Scientist: The target is the endoribonuclease YbeY from Alphaproteobacteria: MPPITPPLEIAVIRNADDWPDHFDALAEKAVLAALSGAKPKIKGAAEISVLLTDDAEQRELNAQYRGKDASTNVLSFPQIEPFDPVIGILGDITLARETLVREAEEQGTSLEDHFTHLVVHGFLHILGYDHLDEDEALEMEGLETQILAGLGIADPYAD

The starting design is an 82-residue minibinder: MSEWEKRAADVLEVIGEQMAKTLENAKKNGAEELAKAMEKAQKEFKELKAKLGNAEEARALLRKSFKAISEIRIELMLELKR

This is the structural model for those sequences.
């Protein structure tokens, strides 16, 4: 059994000052819940970065993906191959504040719950999960729903 | 070799590889200030690694190195868009 020390560090980087301070801990909680639910193979100490940013900077980062995602809410930049063991720098998850606020209002959900979902979503992408076809989408969404339920957050994919 | 030395060895090797890749990318793309920042981080990493005496020091070095790599990677991504 590993010691009490967590195997994964979460580096929260604030490039937009308007994020409330509690989102640092929320990002950490979301990543650790996703790690616990996905249960990847852990080989050693690791870190994930979570960039709390705004729409302008997110648009600059999204240009690298060439506009496939019309929404710029969350981006993932993996540093590992899909489903490689967790060790070292895993990658970066970036979130656009204004877009998340708008989406939470439109969906009738709290900003905190929407943020948590998108961080979980982004982390699963870092590990190698994707939704390129229907079977992959069902697997990833099912895992997301399970993780969020453990945090007391309603199924974001419910009809 | 102690348990902490064994576990740290794998991560320290991965960190060294990731620093080298980040530096290579910065140089390839003409990001000279970021390349200098990564070279400085590599030098500090090698110096501190050579002086490690316990797990707490190893964890501190890993956290410092993780932070440096992640920040430089994000800045590199932003500069390459300009």
């Amino acid at each position: 059994m590993p010691p009490i020390t967590p195997p994964l560090e979460i580096a929260v980087i604030r490039n937009a000052d308007d994020w409330p301070d509690h989102f640092d801990a929320l990002a950490e909680k979301a990543v650790l819940a996703a790690l616990s639910g996905a249960k990847p193979k852990i080989k050693g100490a690791a870190e994930i970065s979570v960039l709390l940013t705004d729409d302008a900077e997110q648009r600059e980062l999204n240009a690298q993906y060439r506009g496939k995602d019309a929404s710029t809410n969350v981006l993932s930049f993996p540093q590992i191959e899909p489903f490689d063991p967790v060790i070292g720098i895993l990658g970066d998850i970036t979130l656009a504040r204004e877009t998340l606020v708008r989406e939470a209002e439109e969906q009738g959900t709290s900003l905190e719950d929407h943020f948590t979902h998108l961080v979980v979503h982004g982390f699963l992408h870092i590990l190698g999960y994707d939704h390129l076809d229907e079977d992959e989408a069902l697997e990833m969404e099912g895992l997301e729903t399970q993780i969020l339920a453990g945090l007391g957050i309603a199924d974001p994919y419910a009809d | 070799m102690s348990e902490w030395e064994k576990r740290a060895a794998d991560v320290l090797e991965v960190i060294g590889e990731q620093m080298a890749k980040t530096l290579e990318n910065a140089k390839k793309n003409g990001a000279e200030e970021l390349a200098k920042a990564m070279e400085k981080a590599q030098k500090e990493f090698k110096e501190l690694k050579a002086k490690l005496g316990n797990a707490e020091e190893a964890r501190a070095l890993l956290r410092k190195s993780f932070k440096a790599i992640s920040e430089i990677r994000i800045e590199l991504m932003l500069e390459l868009k300009r």

Where do they meet?

Colleague: Binder helix 1 lies against target loops around Lys43 to Ala45 and Ile87 to Ile89. Helix 3 crosses the target's strands and reaches a helical patch around Glu57 and Leu61. These structures are predicted, and every binding outcome is computed from them rather than measured.

Scientist: Each variant faces the incumbent, the best design so far. Binder Met77, on helix 3, rests against target Leu61 and Phe77. Give me a call on M77L: keep, cut, or indifferent?

Colleague: Indifferent; predicted binding is flat, so methionine stays. Leucine retains target Phe77 and trades Leu61 for Tyr65 and Asp92, apparently an even exchange.

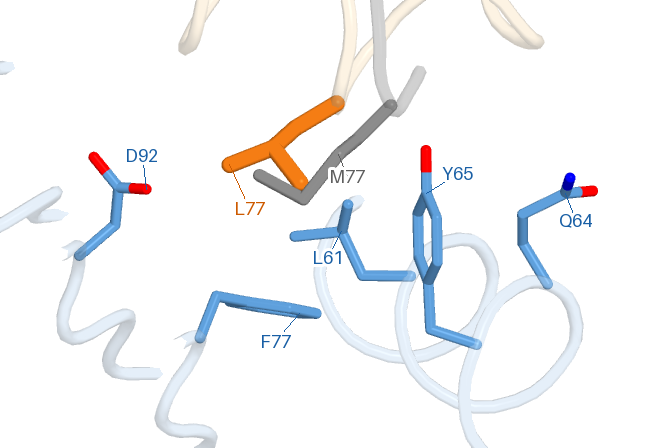
M77L, with the old side chain gray, the new one orange, and target Leu61, Gln64, Tyr65, Phe77 and Asp92 blue. The close-ups each come from a single predicted structure, whose polar contacts are dashed; the text goes by what most predictions agree on, which may be fewer bonds.

Scientist: Binder Arg73 hydrogen-bonds to target Gln79 and forms a salt bridge with Asp92. Does R73L strengthen, weaken or preserve binding?

Colleague: Preserves it, by this prediction. Leucine still touches Gln79 but loses the polar links. A new hydrogen bond from binder Ser70 to target Ser49 may compensate.

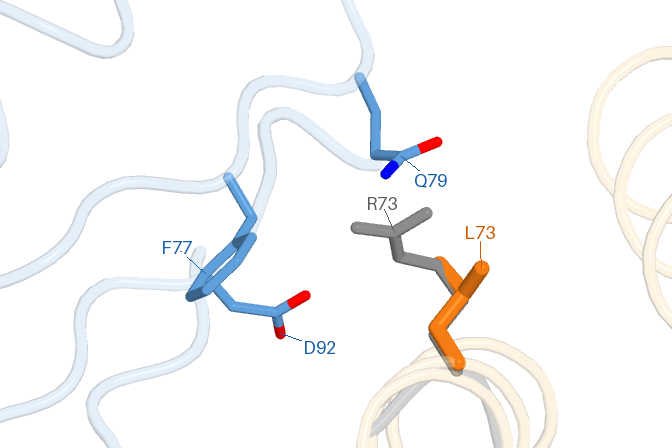
R73L beside target Phe77, Gln79 and Asp92.

Scientist: Binder Phe66 sits against target Ala45, Ala46, Glu47, Gly88 and Ile89. Is F66V a gain or a loss?

Colleague: A predicted loss. The variant has no reliable modelled placement, so its contacts are unknown. Valine is probably too small to span that patch.

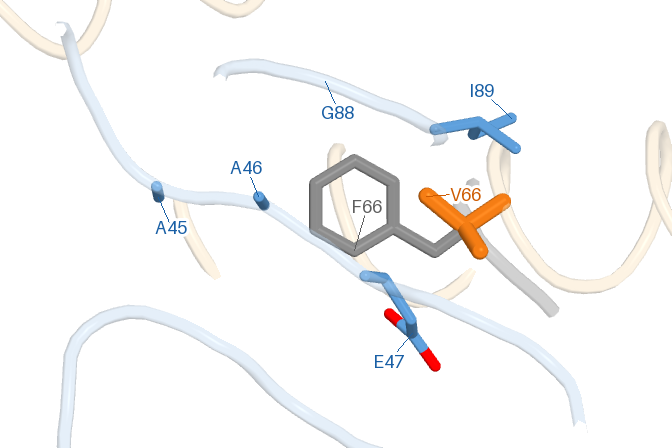
F66V with target Ala45, Ala46, Glu47, Gly88 and Ile89.

Scientist: And your call on F66W, a larger ring on the same patch?

Colleague: Indifferent; computed binding is level. Tryptophan covers the same residues and adds target Glu9. Elsewhere contacts come and go, with binder Gln18 losing its hydrogen bond to target Ile89. Either aromatic seems adequate, and phenylalanine stays.

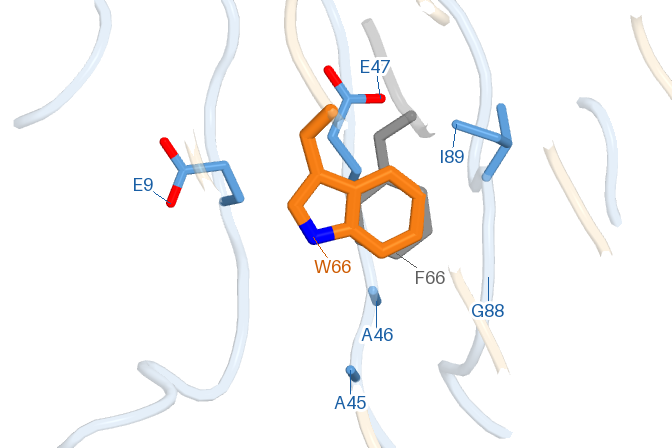
F66W with target Glu9, Ala45 to Glu47, Gly88 and Ile89.

Scientist: On helix 1, binder Val11 touches target Gly44, Ala45 and Ile87. What is your estimate for V11T?

Colleague: It strengthens predicted binding greatly and becomes the incumbent. Threonine stays against Ala45 and Ile87 and hydrogen-bonds to the Ala45 backbone. Binder Arg7 now meets target Lys43 and Gly44, and the backbone of binder Leu80 bonds to target Gln64. The likely advantage is a hydroxyl that satisfies the loop's backbone within a side chain of valine's size.

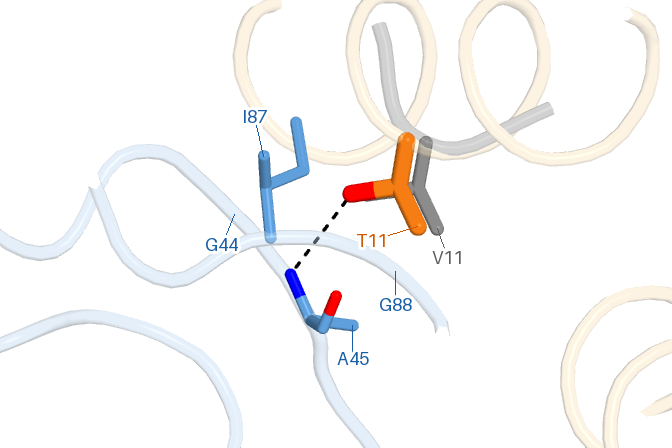
V11T beside target Gly44, Ala45, Ile87 and Gly88.

Scientist: In this incumbent, binder Ile74 on helix 3 leans on target Ile13. Is I74V a gain or a loss?

Colleague: Seemingly neither; a wash in the prediction. Valine still reaches Ile13, which may be enough, although binder Asp10 parts from target Lys43.

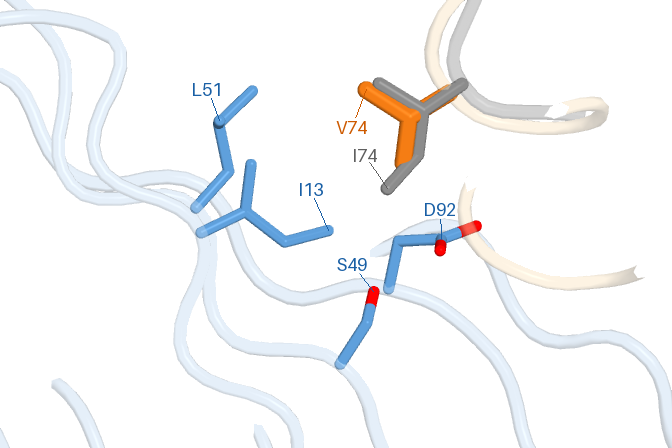
I74V near target Ile13, Ser49, Leu51 and Asp92.

Scientist: Binder Leu80 has that backbone hydrogen bond to target Gln64. Keep or cut L80Q?

Colleague: Indifferent; expected binding is flat. Glutamine only grazes Gln64, suggesting that the bond contributes little.

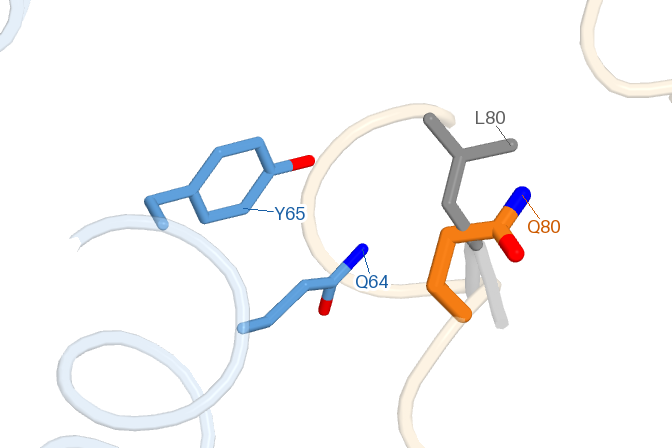
L80Q beside target Gln64 and Tyr65.

Scientist: Binder Leu78 lies against target Glu57. Does L78K strengthen or weaken binding?

Colleague: Weakens it greatly, by this prediction. Lysine keeps the contact and forms a salt bridge with Glu57, but binder Arg7 and Asp10 lose target Lys43, and binder Met77 loses target Tyr65. The ion pair may not repay the cost of drawing a charge out of water and disturbing the packing elsewhere.

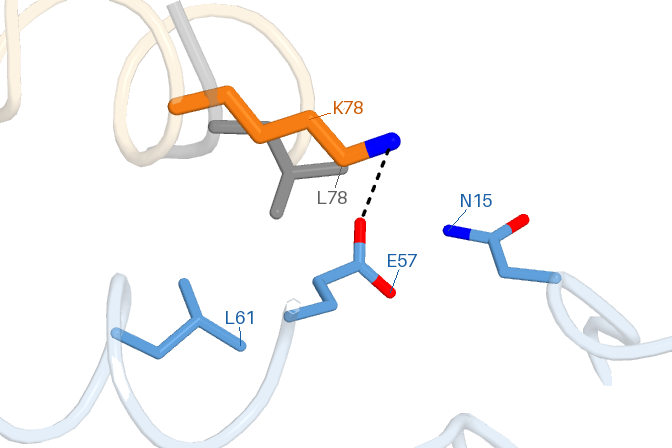
L78K near target Asn15, Glu57 and Leu61.

Scientist: Binder Thr11 bonds to the target's Ala45 backbone and touches Ile87. Is T11H a gain or a loss?

Colleague: A large predicted loss. Histidine touches target Thr5 and Ala45, and hydrogen-bonds instead to Glu47 and the Pro6 backbone. The binder shifts, and its Arg7 and Asp10 come off the target's Lys43 loop. The ring is probably too bulky for threonine's place, and new bonds do not rescue the altered fit.

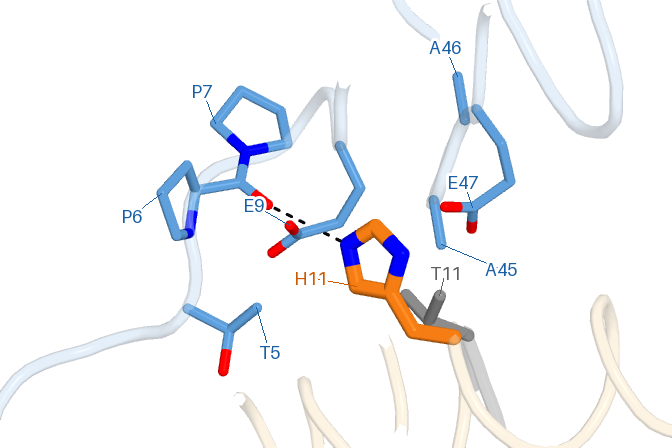
T11H, with the old binder laid onto the new pose, near target Thr5, Pro6, Ala45 and Glu47.

Scientist: Back to binder Ile74, against target Ile13. Your call on I74M?

Colleague: Indifferent; modelled binding holds steady. Methionine reaches target Leu51 and Asp92 as well as Ile13, so the position appears to accept several hydrophobic shapes without rewarding extra reach.

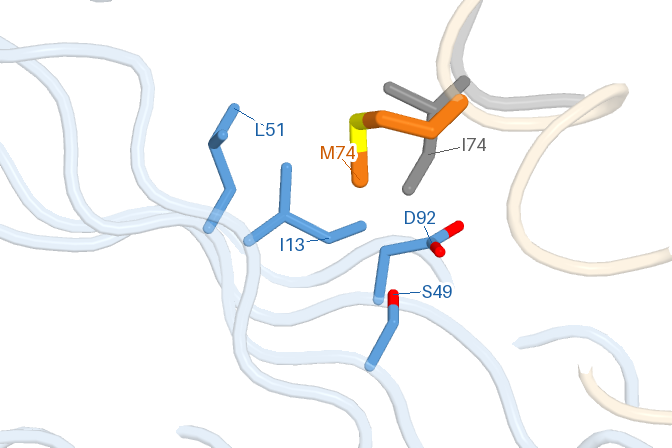
I74M among target Ile13, Ser49, Leu51 and Asp92.

Scientist: Binder Lys67, on helix 3, just brushes target Glu47. What do you estimate for K67Y?

Colleague: It weakens predicted binding. Tyrosine settles on target Ala11, while binder Asp10 loses target Lys43. That loss also occurs harmlessly with I74V, so the contacts leave this result unexplained.

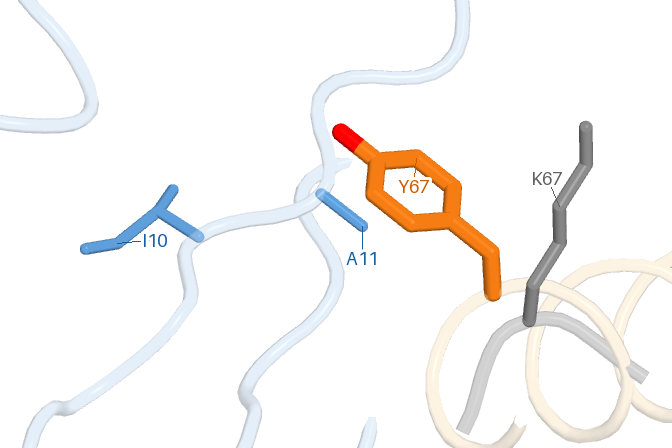
K67Y beside target Ile10 and Ala11.

Scientist: Binder Leu62, also on helix 3, has only marginal contact with target Ala45. Gain or loss for L62I?

Colleague: A predicted gain, and it joins V11T in the incumbent. Isoleucine's contact with Ala45 is just as faint, so the interface offers no explanation. Altered packing within the binder is one possibility.

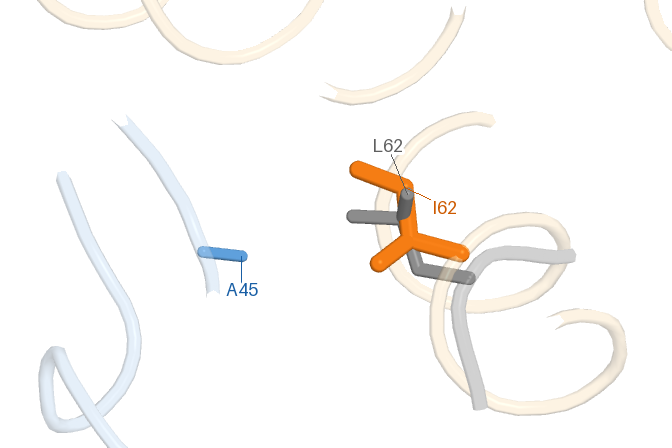
L62I near target Ala45.

Scientist: Next door, binder Arg63 forms a salt bridge with target Glu9. Keep or cut R63K?

Colleague: Indifferent; computed binding is flat. Lysine hardly reaches Glu9, which suggests the bridge is dispensable.

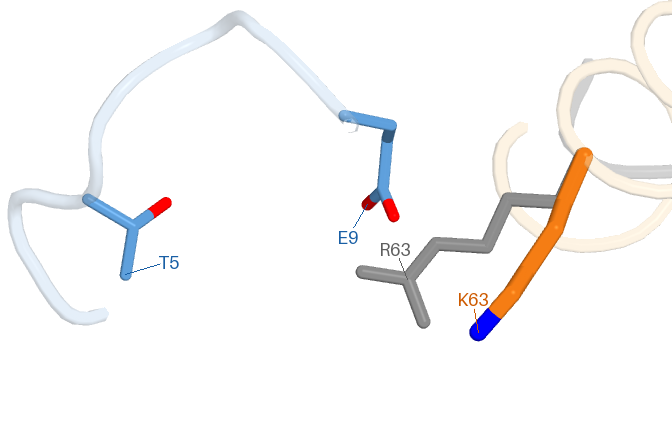
R63K near target Thr5 and Glu9.

Scientist: Binder Ser70 hydrogen-bonds to target Glu47. Does S70H strengthen, weaken or preserve binding?

Colleague: Weakens it, as modelled. Histidine gives up that bond to lie against target Ala11, Ile13 and Ser49, and binder Lys81 loses target Gln64. A small hydroxyl probably fits these strands better than a ring.

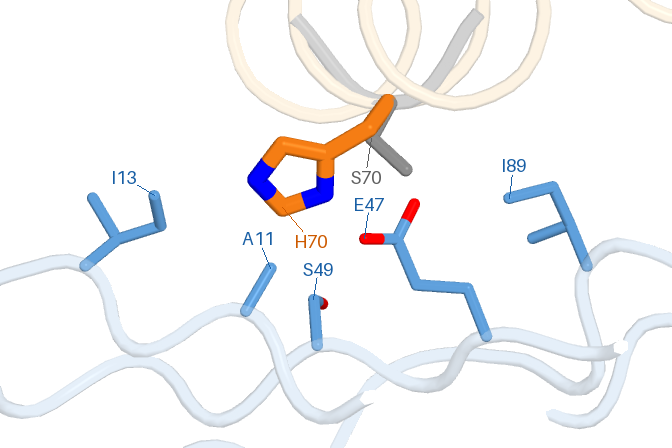
S70H among target Ala11, Ile13, Glu47, Ser49 and Ile89.

Scientist: Binder Met77 now touches target Leu61, Tyr65 and Phe77, and its backbone bonds to Tyr65. Is M77I a gain or a loss?

Colleague: A predicted loss. Isoleucine keeps the bond and swaps target Leu61 for Asp92. Leucine packs similarly without penalty in the starting design, so the trouble may be isoleucine's branching next to the backbone, which suits helices less well.

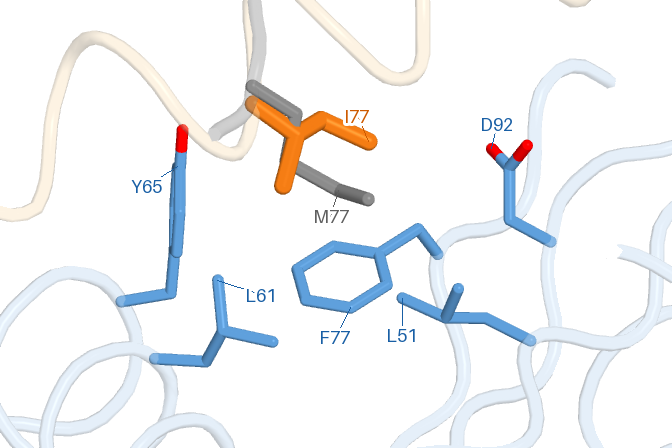
M77I among target Leu51, Leu61, Tyr65, Phe77 and Asp92.

Scientist: At the end of helix 3, binder Lys81 rests on target Glu60 and Gln64. Your call on K81A?

Colleague: Keep; predicted binding improves, making this the incumbent. Alanine retains those neighbors and adds target Leu61. A small, helix-favoring residue may let the two helices sit more snugly.

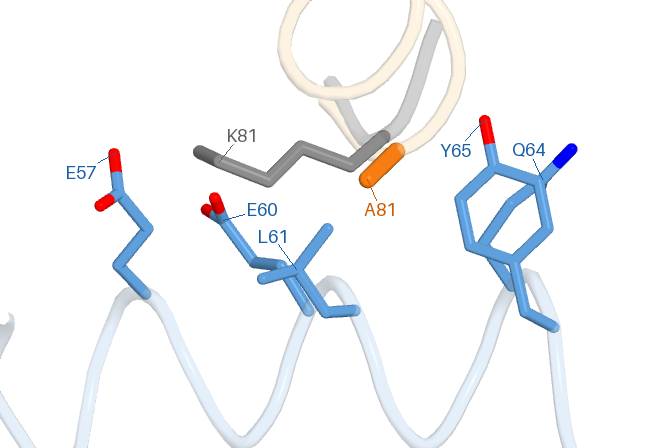
K81A facing target Glu57, Glu60, Leu61, Gln64 and Tyr65.

Scientist: Binder Arg63 still pairs with target Glu9. What is your estimate for R63L?

Colleague: It preserves expected binding, so arginine stays. Leucine touches Glu9 without a salt bridge, and binder Ile74 picks up target Leu51. Again the charge looks optional.

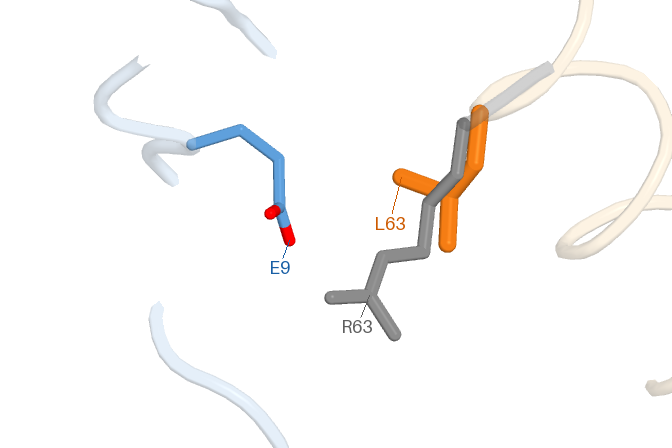
R63L beside target Glu9.

Scientist: Binder Ala35, on helix 2, has no consistent target contact. Gain or loss for A35T?

Colleague: Neither, by this prediction. Threonine also stays clear of the target, presumably too distant to matter.

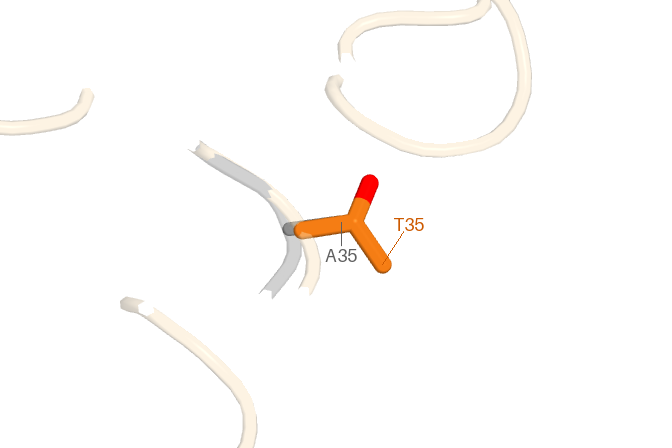
A35T, with no target residue near enough to be drawn.

Scientist: Which design ranks highest overall?

Colleague: The one with the substitutions V11T+L62I+K81A, which has a confidently modelled interface and is predicted to bind far better than the start: MSEWEKRAADTLEVIGEQMAKTLENAKKNGAEELAKAMEKAQKEFKELKAKLGNAEEARALIRKSFKAISEIRIELMLELAR

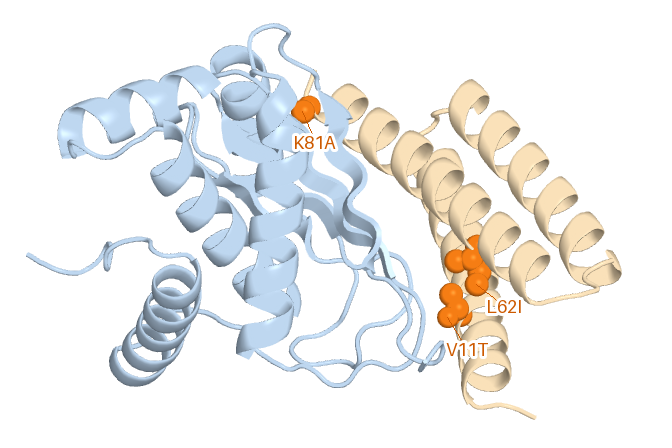
The whole final complex, with the target pale blue, the binder pale orange, and side chains that differ from the start as orange spheres.

Scientist: What does this target want from a binder?

Colleague: On helix 1, the predictions favor threonine at binder position 11, compact and able to hydrogen-bond to the target's Ala45 backbone. On helix 3, they favor an aromatic at 66 across target Ala45 and Ile89, serine at 70 by target Glu47, methionine or leucine at 77 against target Phe77, and leucine at 78 and alanine at 81 against the target's helix. Isoleucine is preferred at 62, for unclear reasons. Binder positions 63, 73, 74 and 80 tolerate the substitutions tried.

The predictions disfavor histidine at 11 or 70, valine at 66, tyrosine at 67, isoleucine at 77 and lysine at 78. Side-chain fit and a well-placed hydroxyl appear to count for more here than salt bridges or extra contacts.